Interviewer: What surface does this nanobody cover?

Designer: A patch of helices, strand and loops on the FCP1 homology domain of the ubiquitin-like domain-containing CTD phosphatase from Arabidopsis thaliana. All structures and binding effects here come from computation rather than measurement.

Interviewer: The target sequence is: CRQGKKLLVLDIDYTLFDHRSTAENPLQLMRPYLHEFLTAAYAEYDIMIWSATSMKWVELKMTELGVLNNPNYKVTALLDHLAMITVQSDTRGIFDCKPLGLIWALLPEFYNPGNTIMFDDLRRNFVMNPQNGLTIKPFRKAHANRDTDQELVKLTQYLLTI

The starting nanobody is: EVQLVESGGGLVQAGGSLRLFCAASGFTVSEAGMSWLRQAPGKRREWVALITLVGSTNYADSVKDRFTISRDNAKNTVSLQMNSLKPEDTAIYFCARGPRGIILIPRPTPAYWGQGTQVTVSS

Here is the predicted structure of the unmutated complex.
Amino acid sequence: CRQGKKLLVLDIDYTLFDHRSTAENPLQLMRPYLHEFLTAAYAEYDIMIWSATSMKWVELKMTELGVLNNPNYKVTALLDHLAMITVQSDTRGIFDCKPLGLIWALLPEFYNPGNTIMFDDLRRNFVMNPQNGLTIKPFRKAHANRDTDQELVKLTQYLLTI
Amino acid sequence: EVQLVESGGGLVQAGGSLRLFCAASGFTVSEAGMSWLRQAPGKRREWVALITLVGSTNYADSVKDRFTISRDNAKNTVSLQMNSLKPEDTAIYFCARGPRGIILIPRPTPAYWGQGTQVTVSS
């Protein structure tokens, strides 16, 4: 954790990586401009990865994509499905979500609602903190879409203006 | 109920080796980030080593290349091999687990820890 930095919390599946397509090289399924995006974000943001999958899979994916050992930025934390909570909605039933309050309670000297943003392709994941979430266009069909997807470039510009 | 029980501490001469063990119950050691911390007399508790779920390891600079953290999933234990021990390594050593569902990098924030085991390195 770096004093005075904001916090960026990122989903993996369909946000940074197409987990449904197949490829011999997992880098072919990585969303374009991922490392440039994280490098640029790291100037003003600490970076956390929060996925609804298992921690073992999270670490493996982030290692395979060169995220955990990148020389240009650092990942502050990995969170998995065990950090999610189950909520009940009168209209949507029972589902799991990613409560940012967990992070704020654990690291109150660094992060709070005023300096945290979450990118996730599923709006329901930030239902507990709707003012802190931005719904991201999902990165699907990587083989068809990787040559044209510019979403992380646009999000880089967004993070640098706010 | 989460419990961590450290063992293997004792008195050893400088330059010697010692292996600490941590027996975990109430959870599986492969499902959490596991770490060792130590507290020397009159000092704050400090981080020593971390092993992640995939087996990646991190060490404090003061113990790097002398200490090795490892995990035995079959016995549900974590261990710390300590080589080339120095008098400044004298401390109570604690096995610790991080919060559920989160691993802080490189320095864990422990949520559970044991009673500790005393290591004394004589000159």

Both are numbered sequentially, without an antibody scheme. How do they meet?

Designer: The binder's CDR3 forms backbone hydrogen bonds from Gly101, Ile103 and Ile105 to target Asp80, Leu78 and Thr76, respectively. Its CDR2 rests on a target helix bearing Met55, Lys56 and Glu59.

Interviewer: Is I103L predicted to make the binder stick better?

Designer: Yes, predicted binding improves greatly. Leucine keeps isoleucine's contact with target Met55 and backbone bond to Leu78, and now also packs against Leu78. Moving the side chain's branch outward probably fits this hydrophobic spot better. Elsewhere, binder Val54 gains target Leu60, while binder Leu104 loses target Leu107. This becomes the current lead.

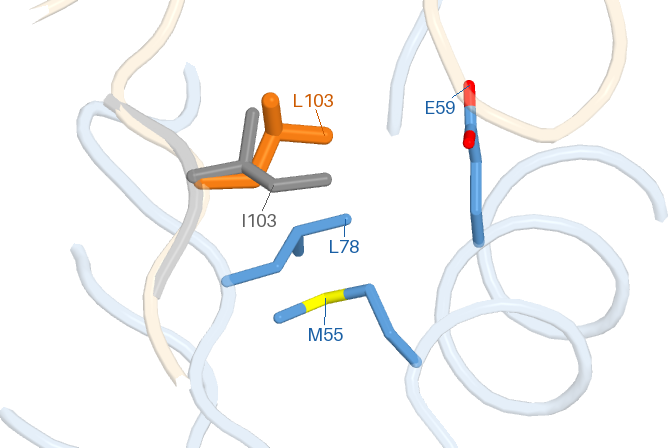
I103L beside target Met55, Glu59 and Leu78, with the old side chain gray, the new one orange and target residues blue. Dashes in these pictures mark polar contacts in a single prediction; the discussion ignores those that don't recur across predictions.

Interviewer: Does I102L reduce predicted affinity?

Designer: No, modelled affinity seems steady. In CDR3, isoleucine touches target Ala77, Leu79 and Leu106, whereas leucine keeps only Leu79, suggesting the other contacts are dispensable here. The lead stays.

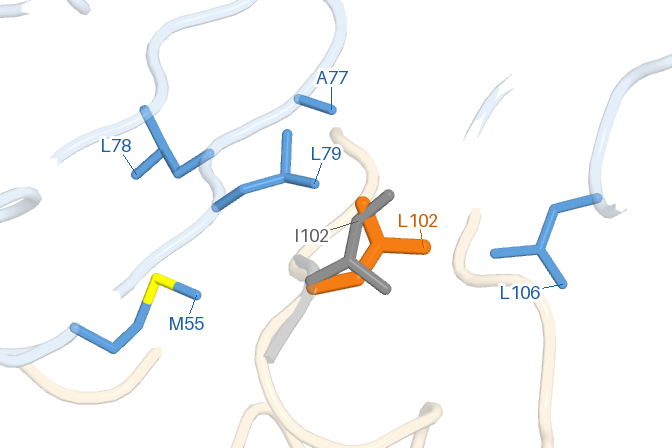
I102L with target Ala77, Leu79 and Leu106.

Interviewer: What would you expect R107V with P108D to do to binding?

Designer: Probably weaken it, by the prediction, so the pair is dropped. Neither CDR3 position holds a steady target contact before or after. Binder Leu53 and Val54 lose their packing against target Lys56 and Leu60, respectively, perhaps indirectly, but neither mutation can be singled out.

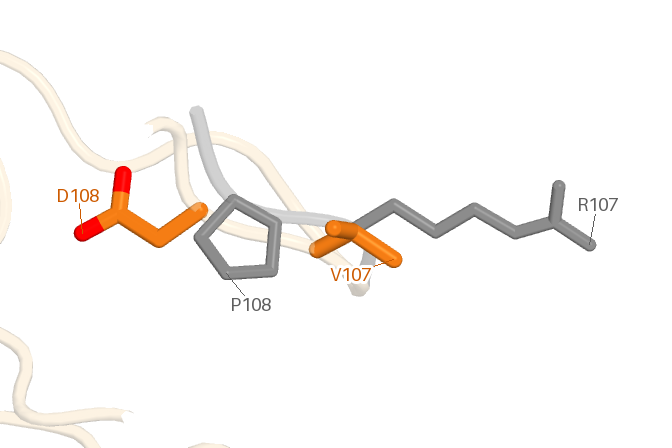
R107V and P108D, with no target residue close enough to draw.

Interviewer: Which direction does computed binding move with G101W?

Designer: Probably downward in the prediction, so glycine stays. Its backbone bonds to target Asp80, while the tryptophan variant cannot be placed reliably. A bulky ring may not fit where the backbones meet.

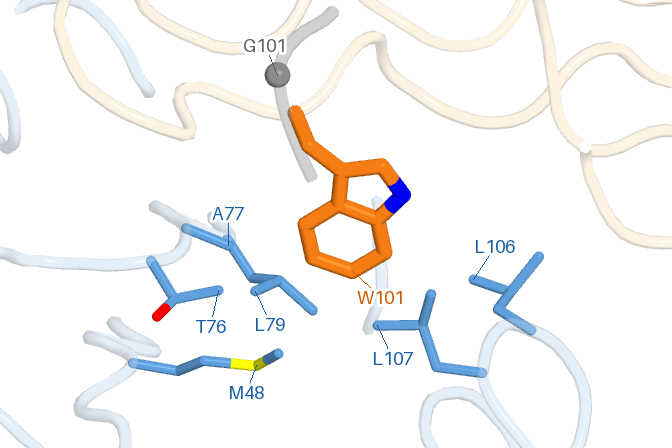
G101W, with the old binder laid onto the new pose, near target Met48, Ala77 and Leu79.

Interviewer: Does L103Y improve predicted binding?

Designer: No, it makes predicted binding worse. Tyrosine keeps target Met55 and the backbone bond to Leu78, but loses leucine's packing against Leu78. Binder Thr52 and Leu53 also lose their hydrogen bonds to target Glu59. The larger ring may fit poorly and nudge CDR2 aside. Leucine stays.

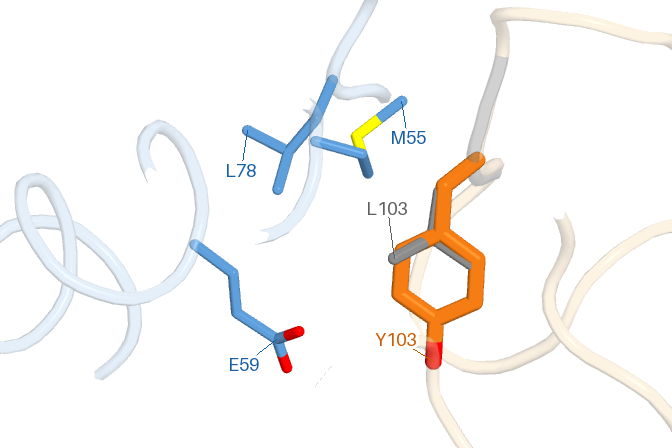
L103Y with target Met55, Glu59 and Leu78.

Interviewer: Does R100A with I102L reduce modelled affinity?

Designer: Probably, according to the model, so the lead is unchanged. In CDR3, alanine touches target Leu82 as arginine does, while Leu102 again keeps target Leu79 and gives up Ala77 and Leu106. Since I102L alone is neutral, removing arginine may carry a cost, though the contacts don't show why.

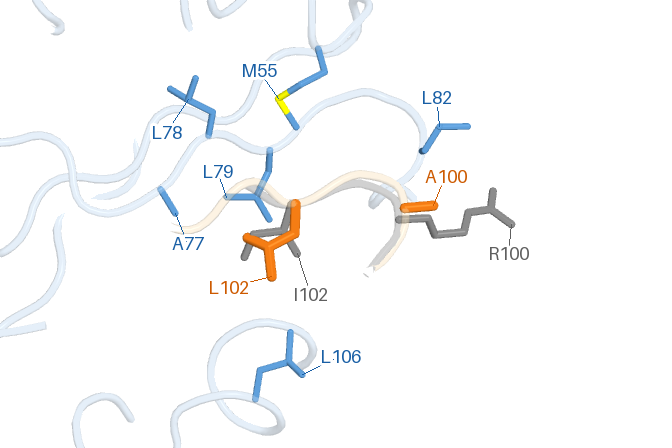
R100A and I102L with target Ala77, Leu79, Leu82 and Leu106.

Interviewer: What would you expect from P106Y?

Designer: Stronger predicted binding. This CDR3 proline has no stable partner, whereas tyrosine lies against Lys74 in a target loop. An aromatic ring suits lysine's long hydrocarbon stem, and removing proline may also let the backbone settle. Binder Leu104 gains target Ala77, and binder Ile105 trades target Leu78 for Val75. Tyr106 joins the current lead.

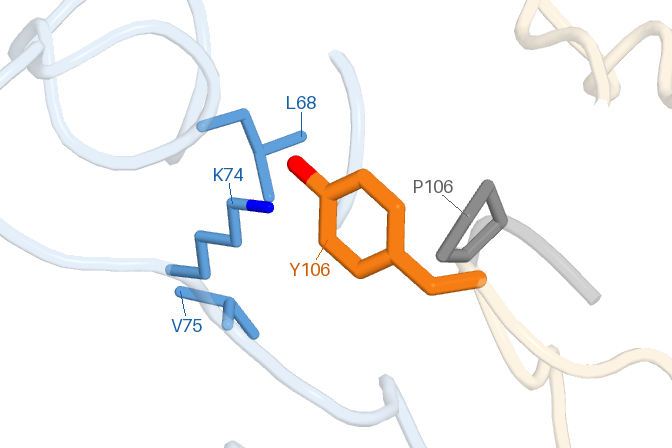
P106Y with target Leu68, Lys74 and Val75.

Interviewer: Which way does computed binding move with V54L, R100A, I102L and R107V together?

Designer: Slightly upward in the model, and all four carry forward. Binder Leu54 keeps valine's contacts with target Glu59 and Leu60, Ala100 keeps target Leu82, Leu102 retains only target Leu79, and Val107 loses arginine's faint touch on target Phe110. Binder Ile105 regains target Leu78, while Thr52 stops packing against target Glu59. Nothing clearly explains the small gain.

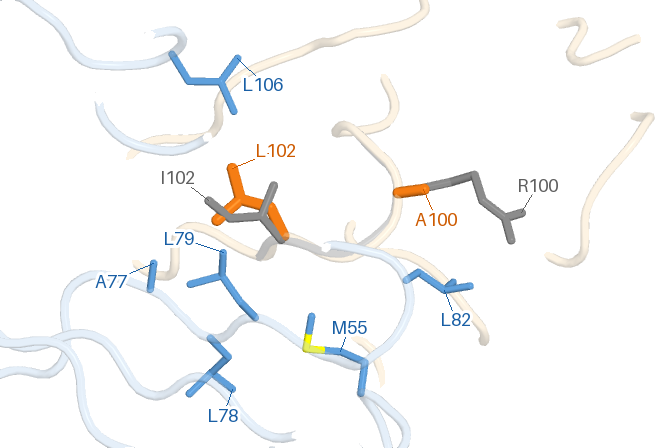
I102L and R100A with target Leu79, Leu82 and Leu106.

Interviewer: Is the reversal L102I predicted to stick better?

Designer: No, predicted binding stays roughly where it was. Isoleucine keeps target Leu79 and adds the target's own Leu102. Among other shifts, binder Arg44 forms a salt bridge with target Glu109, while binder Ile105 loses its packing. Either isomer seems adequate, and the lead keeps leucine.

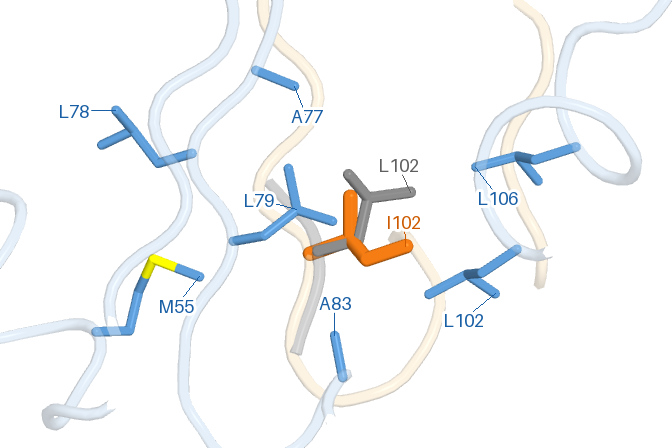
L102I with target Leu79, Leu102 and Leu106.

Interviewer: Do L53N, S56R, G101I and L104V reduce predicted affinity?

Designer: Yes, computed affinity falls sharply, and none is kept. In the lead, Leu53 contacts target Met55, Lys56 and Glu59, Ser56 grazes target Glu59, Gly101 bonds to target Asp80, and Leu104 touches target Ala77. The variant has no trustworthy pose. Lost hydrophobic packing or crowding at binder position 101 could contribute, but the effects are inseparable.

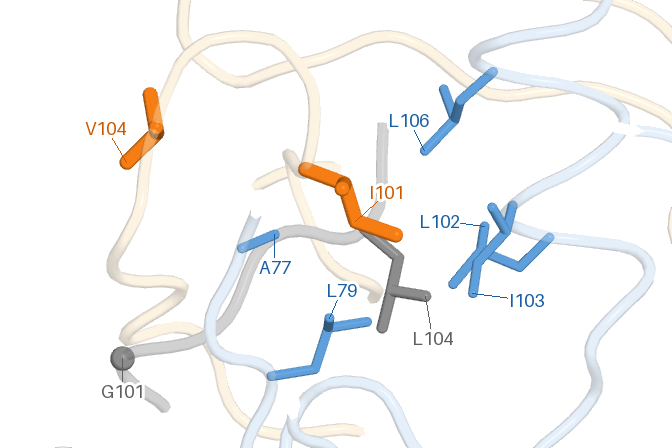
G101I and L104V, with the old binder laid onto the new pose, near target Ala77, Leu79 and Leu106.

Interviewer: What would you expect L54V with I105L to do?

Designer: Probably nothing, as predicted binding is level. Val54 preserves leucine's contacts with target Glu59 and Leu60. Binder Leu105 keeps target Val75 and the backbone bond to Thr76 but loses Leu78. These conservative swaps seem tolerated together, and the lead stays.

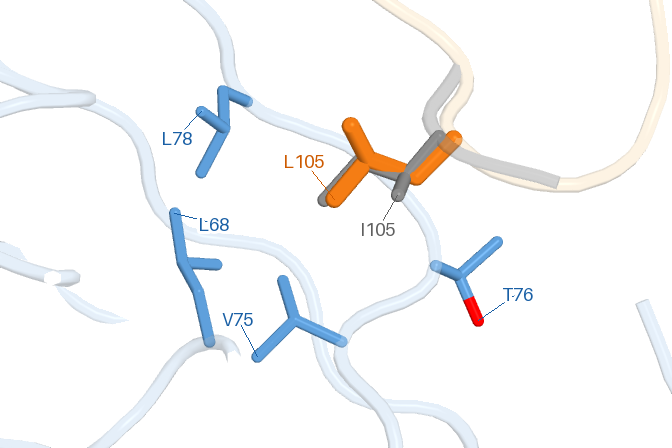
I105L with target Val75, Thr76 and Leu78.

Interviewer: Which direction does modelled binding move with G101N?

Designer: Steeply downward in the prediction. Glycine bonds to target Asp80, but with asparagine the binder's placement becomes uncertain. Since tryptophan also looks unfavorable, I infer that this position needs glycine's tiny size or backbone freedom. Glycine stays.

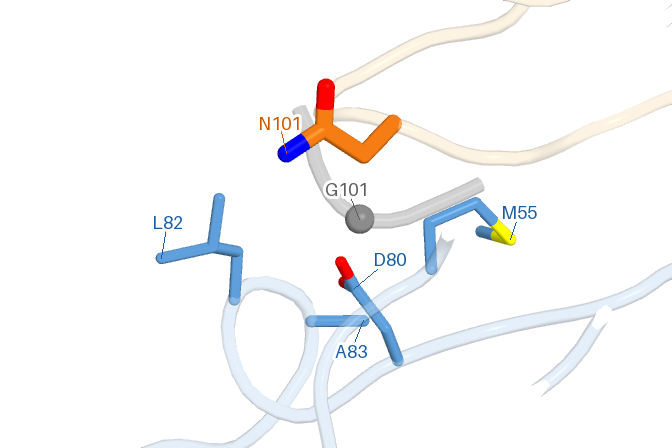
G101N with target Met55, Asp80, Leu82 and Ala83.

Interviewer: Do N58F and T109N improve predicted binding?

Designer: Yes, predicted binding improves, and both enter the current lead. In CDR2, Asn58 has no lasting contact, but phenylalanine reaches Leu68 in a target loop, a natural hydrophobic pairing. In CDR3, Thr109 only brushes target Leu107, whereas asparagine rests against target Leu106. Binder Leu102 also gains that leucine, and Val107 meets target Cys1, although binder Ile105 loses its packing. The credit belongs to the pair.

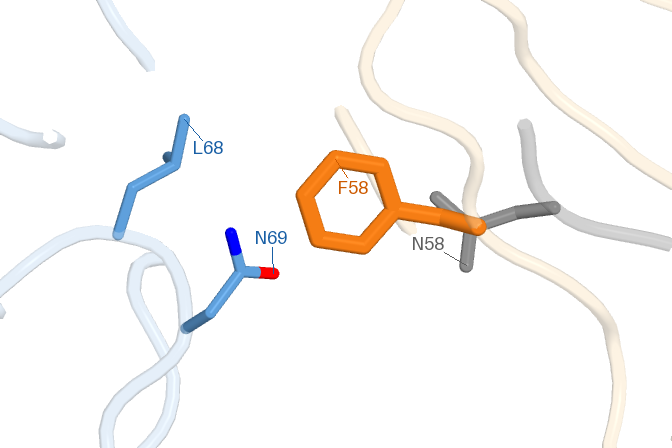
N58F with target Leu68 and Asn69.

Interviewer: Does P110Y reduce computed affinity?

Designer: Yes, modelled affinity seems to decrease, so proline stays. Neither residue steadily touches the target. Binder Leu102 loses target Leu106, though other contacts appear, including a salt bridge from binder Glu31 to target Lys56. The contacts leave the decline unexplained; proline may help shape CDR3.

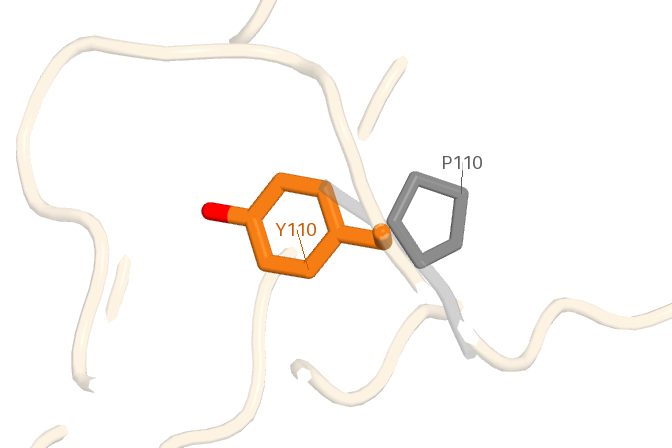
P110Y, with no target residue close enough to draw.

Interviewer: What would you expect from L53P, S56R, P99A and Y106R?

Designer: Weaker predicted binding, so the lead stands. Pro53 keeps target Lys56 but loses Met55 and the backbone bond to Glu59, consistent with proline lacking an amide hydrogen. Arg56 packs against target Glu59 and Thr63 where serine only skims the surface, and binder position 99 has no steady contact either way. Arg106 replaces tyrosine's packing with a positive charge near target Lys74, probably repelling it. Binder Phe58, Leu102 and Leu103 also lose contacts. No single mutation can take the blame.

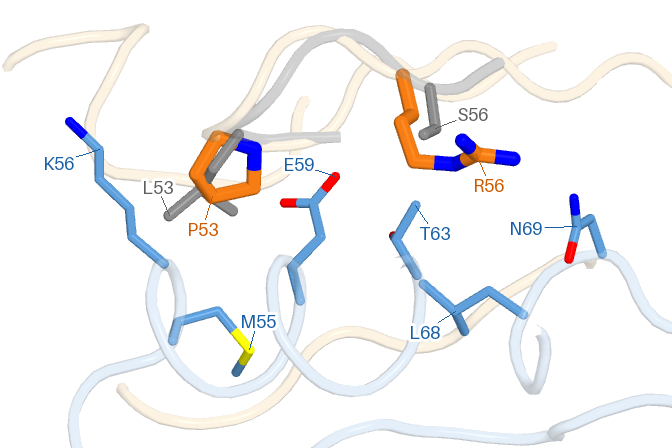
L53P and S56R with target Met55, Lys56, Glu59 and Thr63.

Interviewer: Which way does predicted binding move with S30Q, L54K, L103W and I105Y?

Designer: Far downward in the model, and none is kept. In the lead, CDR1's Ser30 grazes target Lys56, Leu54 covers target Lys56, Glu59 and Leu60, and binder Leu103 and Ile105 bond to the target backbone. No reliable pose emerges for the variant. Large rings might disrupt that pairing, and lysine might repel target Lys56.

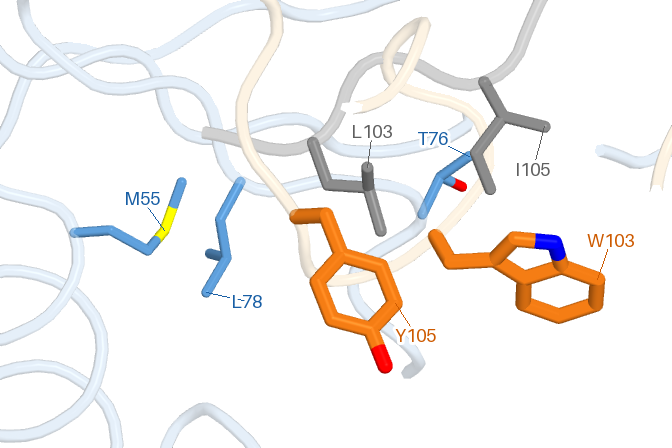
L103W and I105Y, with the old binder laid onto the new pose, near target Met55, Thr76 and Leu78.

Interviewer: Which design is best overall?

Designer: The one carrying V54L, N58F, R100A, I102L, I103L, P106Y, R107V and T109N. It is predicted to bind far better than the start, with a confidently modelled interface.

Its sequence is: EVQLVESGGGLVQAGGSLRLFCAASGFTVSEAGMSWLRQAPGKRREWVALITLLGSTFYADSVKDRFTISRDNAKNTVSLQMNSLKPEDTAIYFCARGPAGLLLIYVPNPAYWGQGTQVTVSS

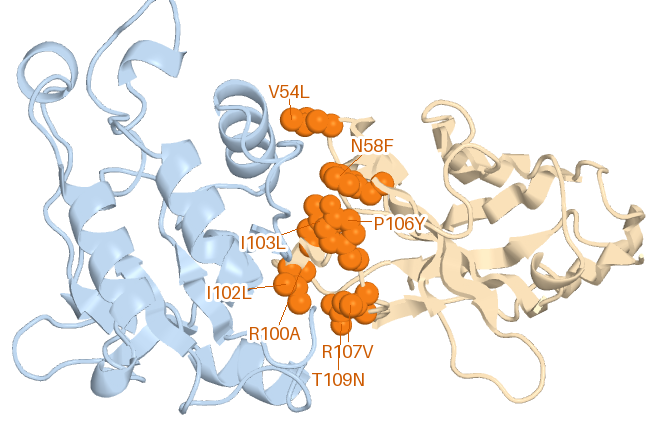
The final complex, with the target pale blue, the binder pale orange and side chains that differ from the start as orange spheres.

Interviewer: What does this target want from a binder?

Designer: The predictions favor a CDR3 whose backbone pairs with target Thr76, Leu78 and Asp80. Single mutations make the clearest case for glycine at binder position 101, leucine at 103 against target Met55 and Leu78, and tyrosine at 106 against target Lys74. Leucine or isoleucine serves at binder position 102, and apparently at 105.

In CDR2, they favor Thr52, Leu53 and leucine or valine at 54, all hydrogen bonding to target Glu59. Binder Phe58 and Asn109 are favored as a pair, reaching target Leu68 and Leu106.

They disfavor replacing binder Gly101, putting an aromatic ring at 103, or swapping Pro110 for tyrosine. Proline at 53 and positive charge facing target Lys74 also look worth avoiding, though that evidence comes only from combined mutations.